# Substitutions in a minibinder against 6-carboxy-5,6,7,8-tetrahydropterin synthase

An asparagine sits on a loop of the target, within reach of two binder helices. Around it lie a short stretch of strand, a histidine-rich segment and several charged side chains. The target is 6-carboxy-5,6,7,8-tetrahydropterin synthase from a Deltaproteobacteria bacterium, and the minibinder has 74 residues.

Target sequence: MIWLTVRFSFEAAHERPEGPQRCRNLHGHGYKLFVTVGGDGGDPLEPDGVRRIVEAHVLRALHNRNLNEILPDVSLEGVTRWIWGRLRGKIPCLWEIRLFETPDVCIAYRGEGDGGNPTAGLTPPAPTIPSTPQG

Starting binder: MTKEEQKKVVREVFKDLEKLNKEYGEKDPEIEGVIRIIRNIGEELLKDKAEDPDESFKRYINFYLKLAKNLKNQ

Co-folded model of the target and the binder:
């Protein structure tokens, strides 16, 4: 089985009025998004196919935006779940996304709502790649 | 507001963004991130790359005013 991971970058701002005091003011992040496809579901998309879908459905919506105007939950988990929802059903064999808010902090999500994966831990994790800061 | 009037305002805000970056952004990556986003929107306007210049200009001003208010209240 062959796994394909494609990396993306986007800039976005958010504020969390109900969060810690530091997070209540508008602040900006350079997000790094890793999209992994493949596994048992069939042939993965080519890298350019993955790029086109992610750019059209995620980056165009989020890049240079105030996330509070777009998303119901602007936490790292909320942004990650929203991205999954935008890609699910558009990218065949979508396995995992990883979203970095800073170089040191990421969330990995493999879609518990995929219908076909009710038992966590029975399928070996997809290979991961180390995060690398990029400018 | 005409496109040229919008661009004039964009350039005036860029000067203040440079000042805010020196005073606040160089010390705080999260503030620098907002300044960078505002600058990105402004550059699209200056280069006539915005799909909807009036909406982009509104977003630019709203971002800038919110940042300025946050920094003034700190």
């Amino acid at each position: 089985m062959i796994w394909l991971t494609v990396r993306f970058s986007f800039e976005a701002a958010h504020e969390r009025p109900e969060g810690p005091q530091r997070c209540r003011n508008l602040h900006g992040h350079g997000y790094k998004l890793f999209v992994t496809v493949g596994g048992d579901g069939g042939d993965p998309l080519e890298p350019d196919g993955v790029r086109r879908i992610v750019e059209a459905h995620v980056l165009r919506a989020l890049h240079n935006r105030n996330l509070n105007e777009i998303l119901p939950d602007v936490s790292l988990e909320g942004v990650t779940r929203w991205i999954w929802g935008r890609l699910r059903g558009k990218i065949p064999c979508l396995w995992e996304i990883r979203l970095f808010e800073t170089p040191d902090v990421c969330i990995a999500y493999r879609g518990e709502g995929d219908g076909g994966n009710p038992t966590a831990g029975l399928t070996p994790p997809a290979p991961t790649i180390p995060s690398t800061p990029q400018g | 507001m005409t496109k040229e009037e919008q661009k004039k305002v964009v350039r005036e805000v860029f000067k203040d963004l440079e000042k805010l970056n020196k005073e606040y952004g160089e010390k705080d990556p999260e503030i620098e991130g907002v300044i960078r986003i505002i600058r990105n929107i402004g550059e699209e306007l200056l280069k006539d790359k915005a799909e909807d210049p009036d909406e982009s200009f509104k977003r630019y001003i709203n971002f800038y005013l919110k940042l300025a208010k946050n920094l003034k209240n700190q």

All structures here are predictions, and every effect on binding is calculated rather than measured. Each mutant makes one substitution in the running best, initially the starting binder, and is compared with it.

## E30D

What happens when this glutamate in binder helix 2 is shortened?

The modelled interaction is essentially unchanged, so E30 stays. Aspartate no longer reaches target H29, but still rests against H27 and keeps the backbone-to-backbone hydrogen bond with G28. The H29 contact seems to add little.

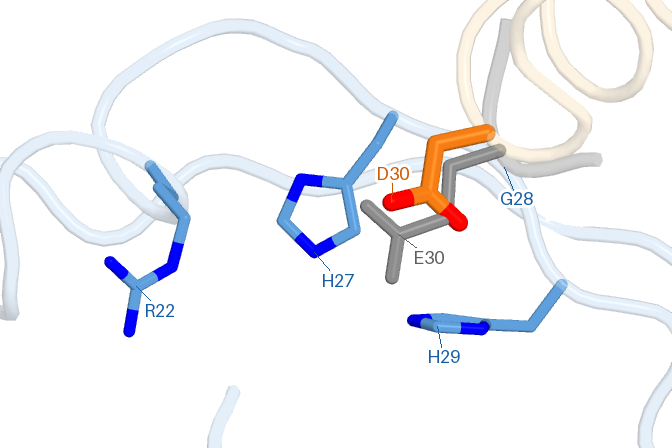
Binder E30D beside target R22, H27, G28 and H29, with the old side chain gray, the new one orange and target residues blue. Throughout, dashed lines are the polar contacts of just the one model drawn; the text counts only contacts that most of the models share.

## N70D

How does an acid fare in place of this helix 3 amide?

The modelled interaction gets much stronger, and this mutant becomes the running best. Like asparagine, D70 lies against target N25 and hydrogen-bonds to the L26 backbone. Elsewhere, binder E30 gains a hydrogen bond to target H27. A carboxylate may be the better acceptor for a backbone NH, though the contacts do not establish this.

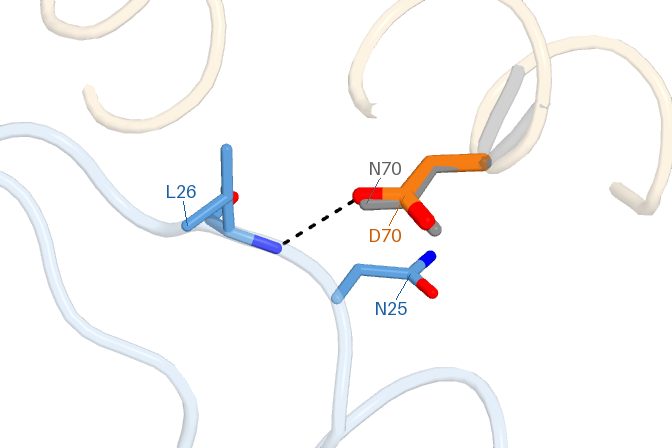
Binder N70D with target N25 and L26.

## E44D

Does side-chain length matter at this helix 2 acid?

The modelled interaction hardly shifts, and E44 is retained. Both acids only graze target N64, so shortening leaves the charge and the contact much as they were.

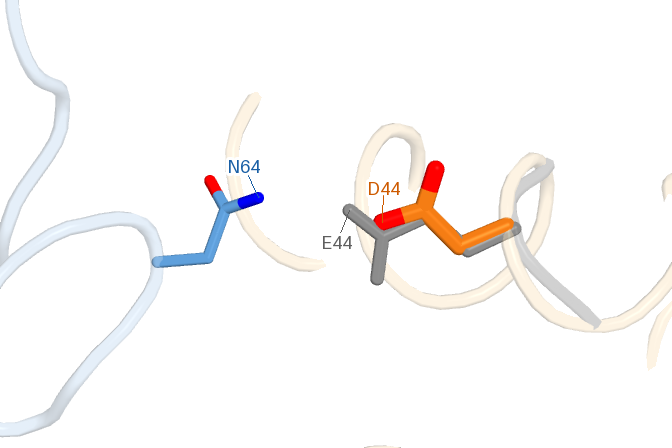
Binder E44D near target N64.

## D70F

What does an aromatic ring do at position 70?

It makes the modelled interaction much weaker, so D70 stays. Phenylalanine leans on target R24, abandoning N25 and the hydrogen bond to the L26 backbone. Asparagine and aspartate both make that bond, suggesting that this spot suits a small polar group.

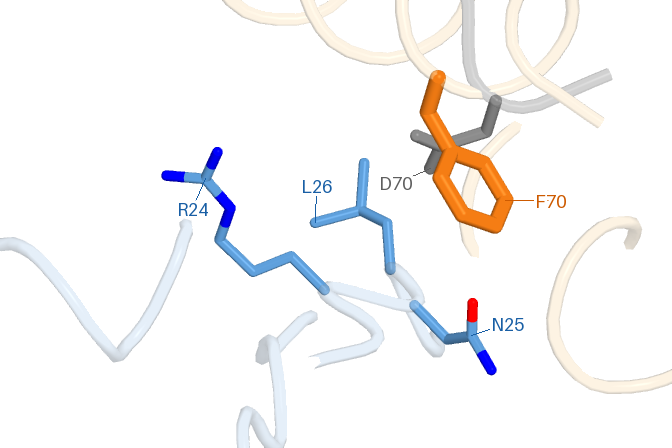
Binder D70F with target R24, N25 and L26.

## E30S

How does a small hydroxyl side chain fare at position 30?

The modelled interaction weakens, and the substitution is dropped. Serine still touches target H27 and keeps the backbone bond to G28, but loses the H27 hydrogen bond and the H29 contact. These losses may not be the cause, since aspartate made the same contacts in the earlier background without penalty.

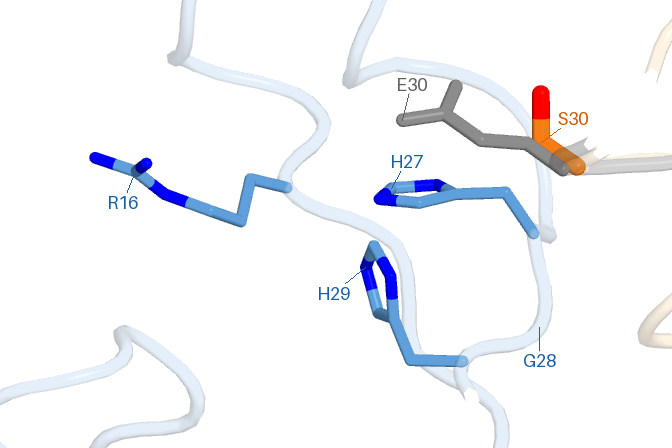
Binder E30S with target R16, H27, G28 and H29.

## R59L

What follows from making this helix 3 arginine hydrophobic?

A weaker modelled interaction follows, and R59 stays. Arginine hydrogen-bonds to the backbone of target N64 and lies along R65, despite their shared positive charge. Leucine only brushes R65 and E69, and binder E30 loses its bond to target H27. The backbone bond apparently outweighs any repulsion.

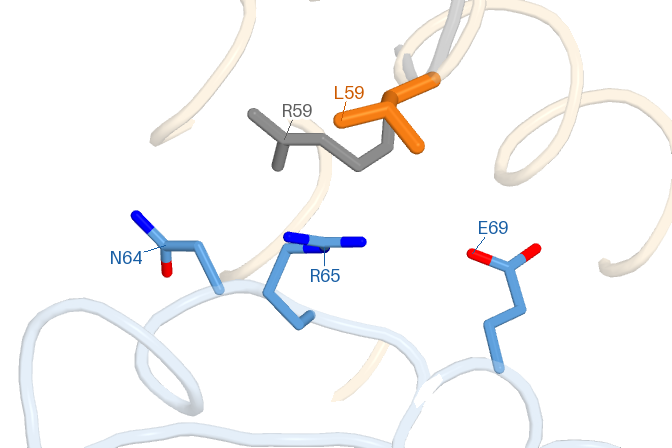
Binder R59L with target N64, R65 and E69.

## R36M

How does methionine compare with this helix 2 arginine?

The modelled interaction is weaker, so R36 is kept. Arginine lies against target E11 and forms a salt bridge with it. Methionine, also long and flexible but neutral, makes only glancing contact, which points to the value of the charge.

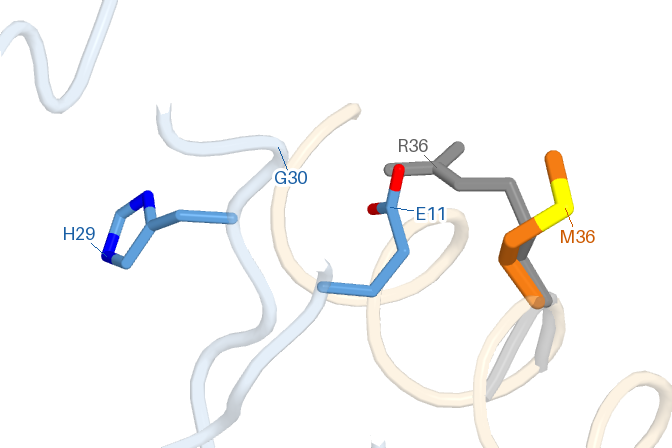
Binder R36M with target E11, H29 and G30.

## R59W

What about tryptophan at position 59?

The modelled interaction becomes far weaker, and the mutant is set aside. Its placement is too uncertain to describe new contacts. As with leucine, losing arginine's bond to the target N64 backbone may contribute, and the rigid ring may also fit poorly.

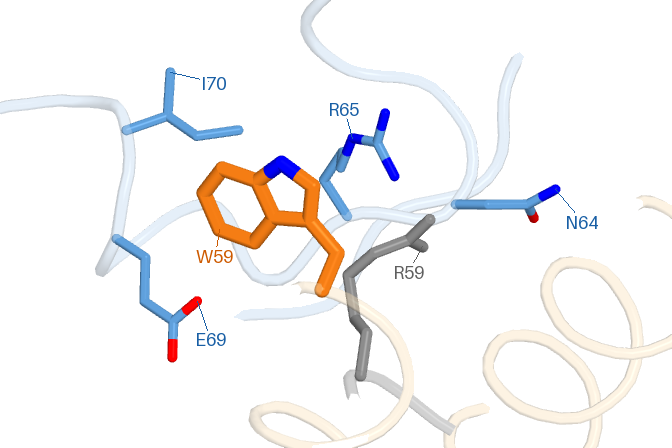
Binder R59W with target N64, R65, E69 and I70.

## V34I

What does one extra carbon do here in helix 2?

It weakens the modelled interaction, so V34 remains. Both side chains nestle against target L26 and H27. Binder F63 gains contact with target N64, while binder E30 loses its H27 hydrogen bond and H29 contact. The added bulk may nudge the helix out of position.

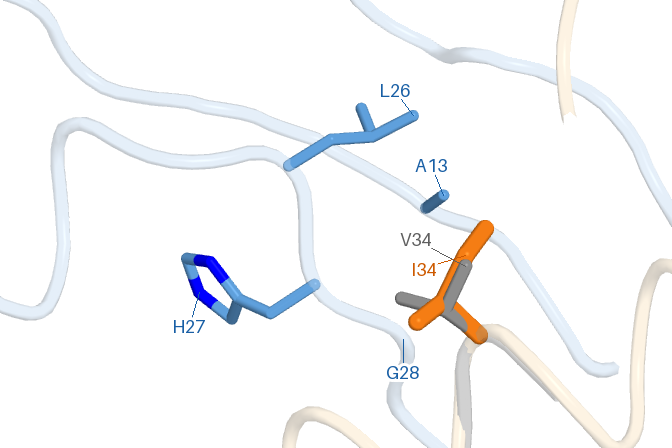
Binder V34I with target A13, L26, H27 and G28.

## I41T

How does a smaller, polar residue fare at this helix 2 position?

The modelled interaction is much weaker, and I41 stays. Isoleucine presses against target N64, which threonine scarcely reaches. Binder R59 loses its bond to the N64 backbone, and binder E30 its H27 bond and H29 contact. Binder D70 also comes near the similarly charged target E15.

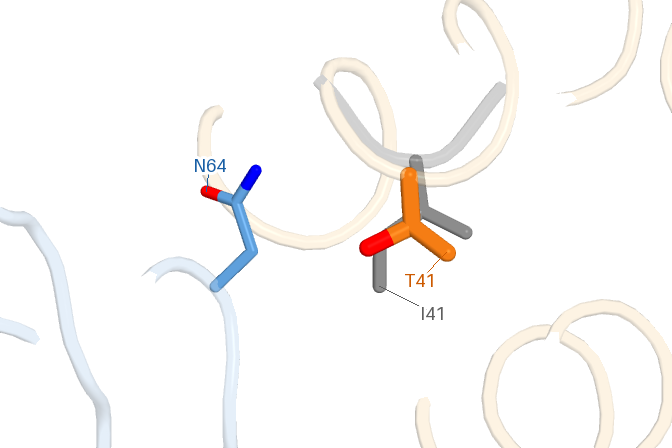
Binder I41T beside target N64.

## I41V

And valine, which is smaller but still hydrophobic?

Again the modelled interaction weakens greatly, leaving I41 in place. Valine only skims target N64, and binder R59 and E30 lose the same contacts as with threonine. Since both replacements are shorter, lost reach is a likelier cause than polarity.

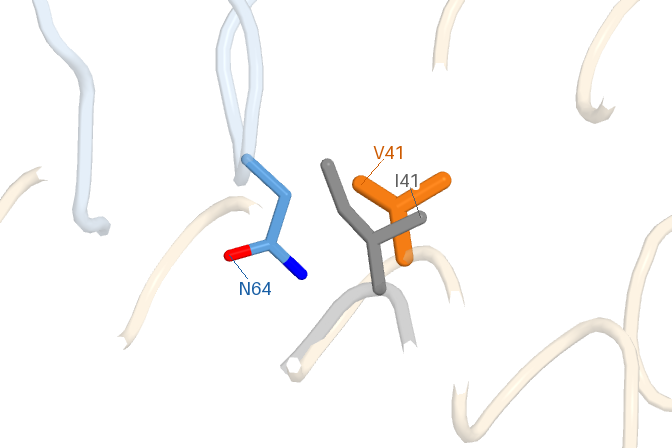
Binder I41V beside target N64.

## F63N

What happens when this helix 3 ring becomes an amide?

The modelled interaction gets far weaker, so F63 is kept. Phenylalanine spans target A13, L26, R65 and N66, whereas asparagine offers just a hydrogen bond to N66. The bonds from binder E30 to target H27 and binder R59 to target N64 also vanish. A polar contact seems a poor trade for such broad packing.

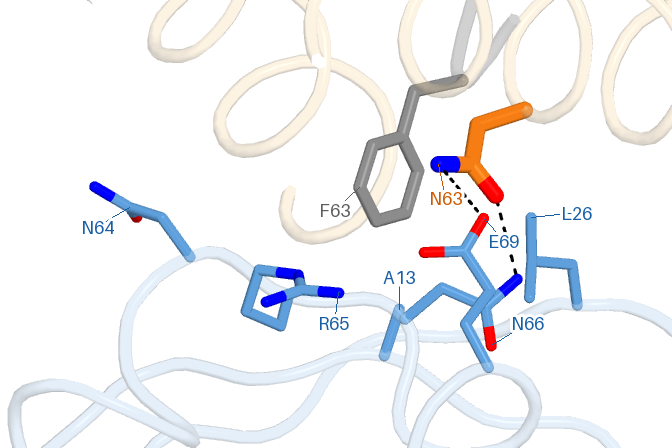
Binder F63N with target A13, L26, N64, R65, N66 and E69.

## E44Q

What does removing the charge at position 44 do?

It leaves the modelled interaction much weaker, and E44 stays. The faint contact with target N64 fades, and binder E30 and R59 lose their bonds to target H27 and N64. Because aspartate is tolerated, the negative charge probably matters, although the direct contacts do not show why.

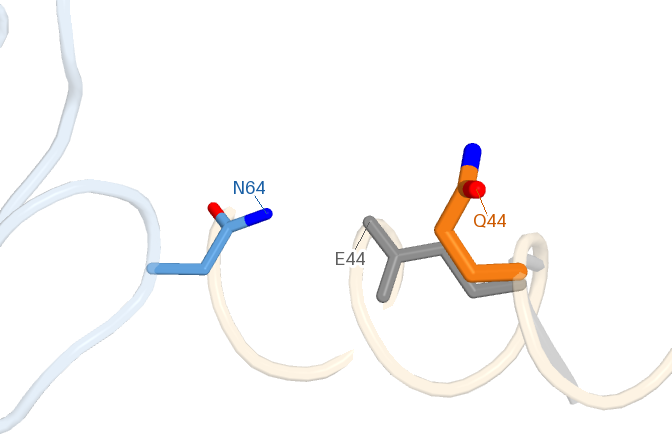
Binder E44Q near target N64.

## N40L

How does leucine compare with this similarly sized asparagine in helix 2?

The modelled interaction is far weaker, so N40 remains. Asparagine sits against target N64 and hydrogen-bonds to it, a bond that leucine's side chain cannot make. That is a plausible cause, but the mutant's predicted arrangement is unreliable.

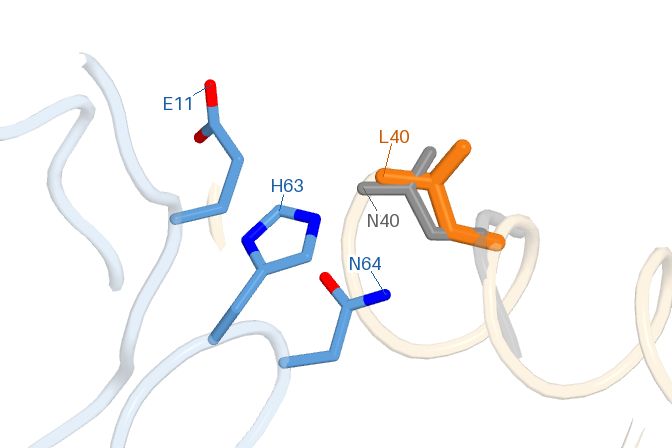
Binder N40L with target E11, H63 and N64.

## E51L

What results from making this loop glutamate hydrophobic?

The result is a weaker modelled interaction, and E51 is retained. Glutamate forms a salt bridge with R60 on a target helix, while leucine finds no lasting partner. Even from a loop, the charge pair appears useful.

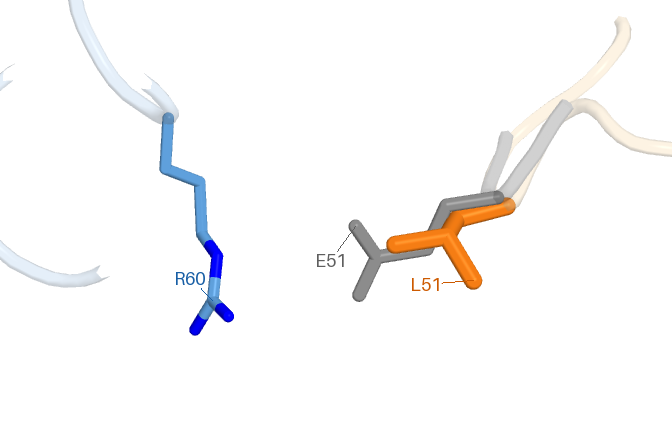
Binder E51L near target R60.

## E30G

What happens with no side chain at position 30?

The modelled interaction gets stronger, and this mutant becomes the running best. Glycine gives up the contacts with target H27 and H29, keeping only the backbone bond to G28. It may let the two backbones meet more comfortably. Size alone cannot explain this, since serine fares worse than glutamate, and the contacts leave the gain unexplained.

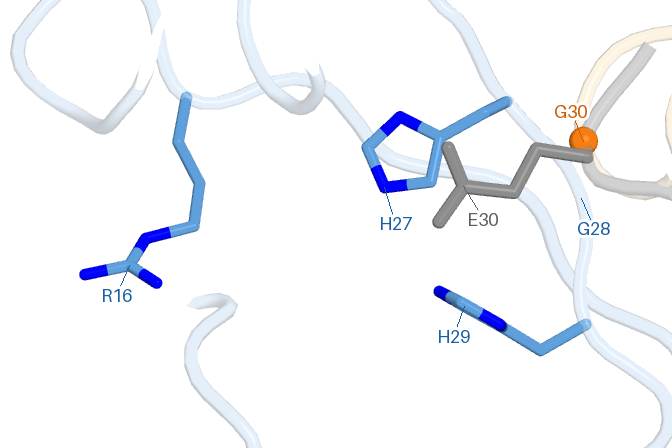
Binder E30G with target R16, H27, G28 and H29.

## What this target wants

The best design overall is N70D+E30G. Its modelled interaction is much stronger than the starting binder's, and its interface is predicted with confidence.

Final binder: MTKEEQKKVVREVFKDLEKLNKEYGEKDPGIEGVIRIIRNIGEELLKDKAEDPDESFKRYINFYLKLAKDLKNQ

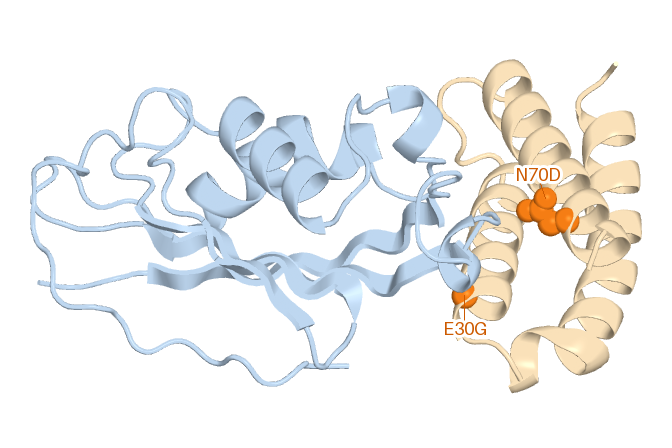
The final complex, with the target pale blue, the binder pale orange and side chains that differ from the start shown as orange spheres.

The predictions favor surrounding target N64 with a hydrogen-bonding amide at binder position 40, a full-length isoleucine at 41 and an arginine at 59 that reaches the target backbone. Nearby position 44 does best with an acid, of either length.

For packing, they favor binder F63 across target A13, L26, R65 and N66, and V34 against L26 and H27. Binder R36 and E51 supply salt bridges to target E11 and R60. Binder I37, against target E11 to A13 and N64, and K66, paired with target E15, also belong to the interface but are untested.

At target backbone groups, the predictions favor small partners: glycine at binder position 30 opposite G28, and aspartate at 70 opposite L26, despite the nearby negative charge of E15. They argue against serine at 30, extra bulk at 34, shorter side chains at 41, a small amide at 63, neutralizing 44, and hydrophobic replacements at 36, 40, 51, 59 and 70.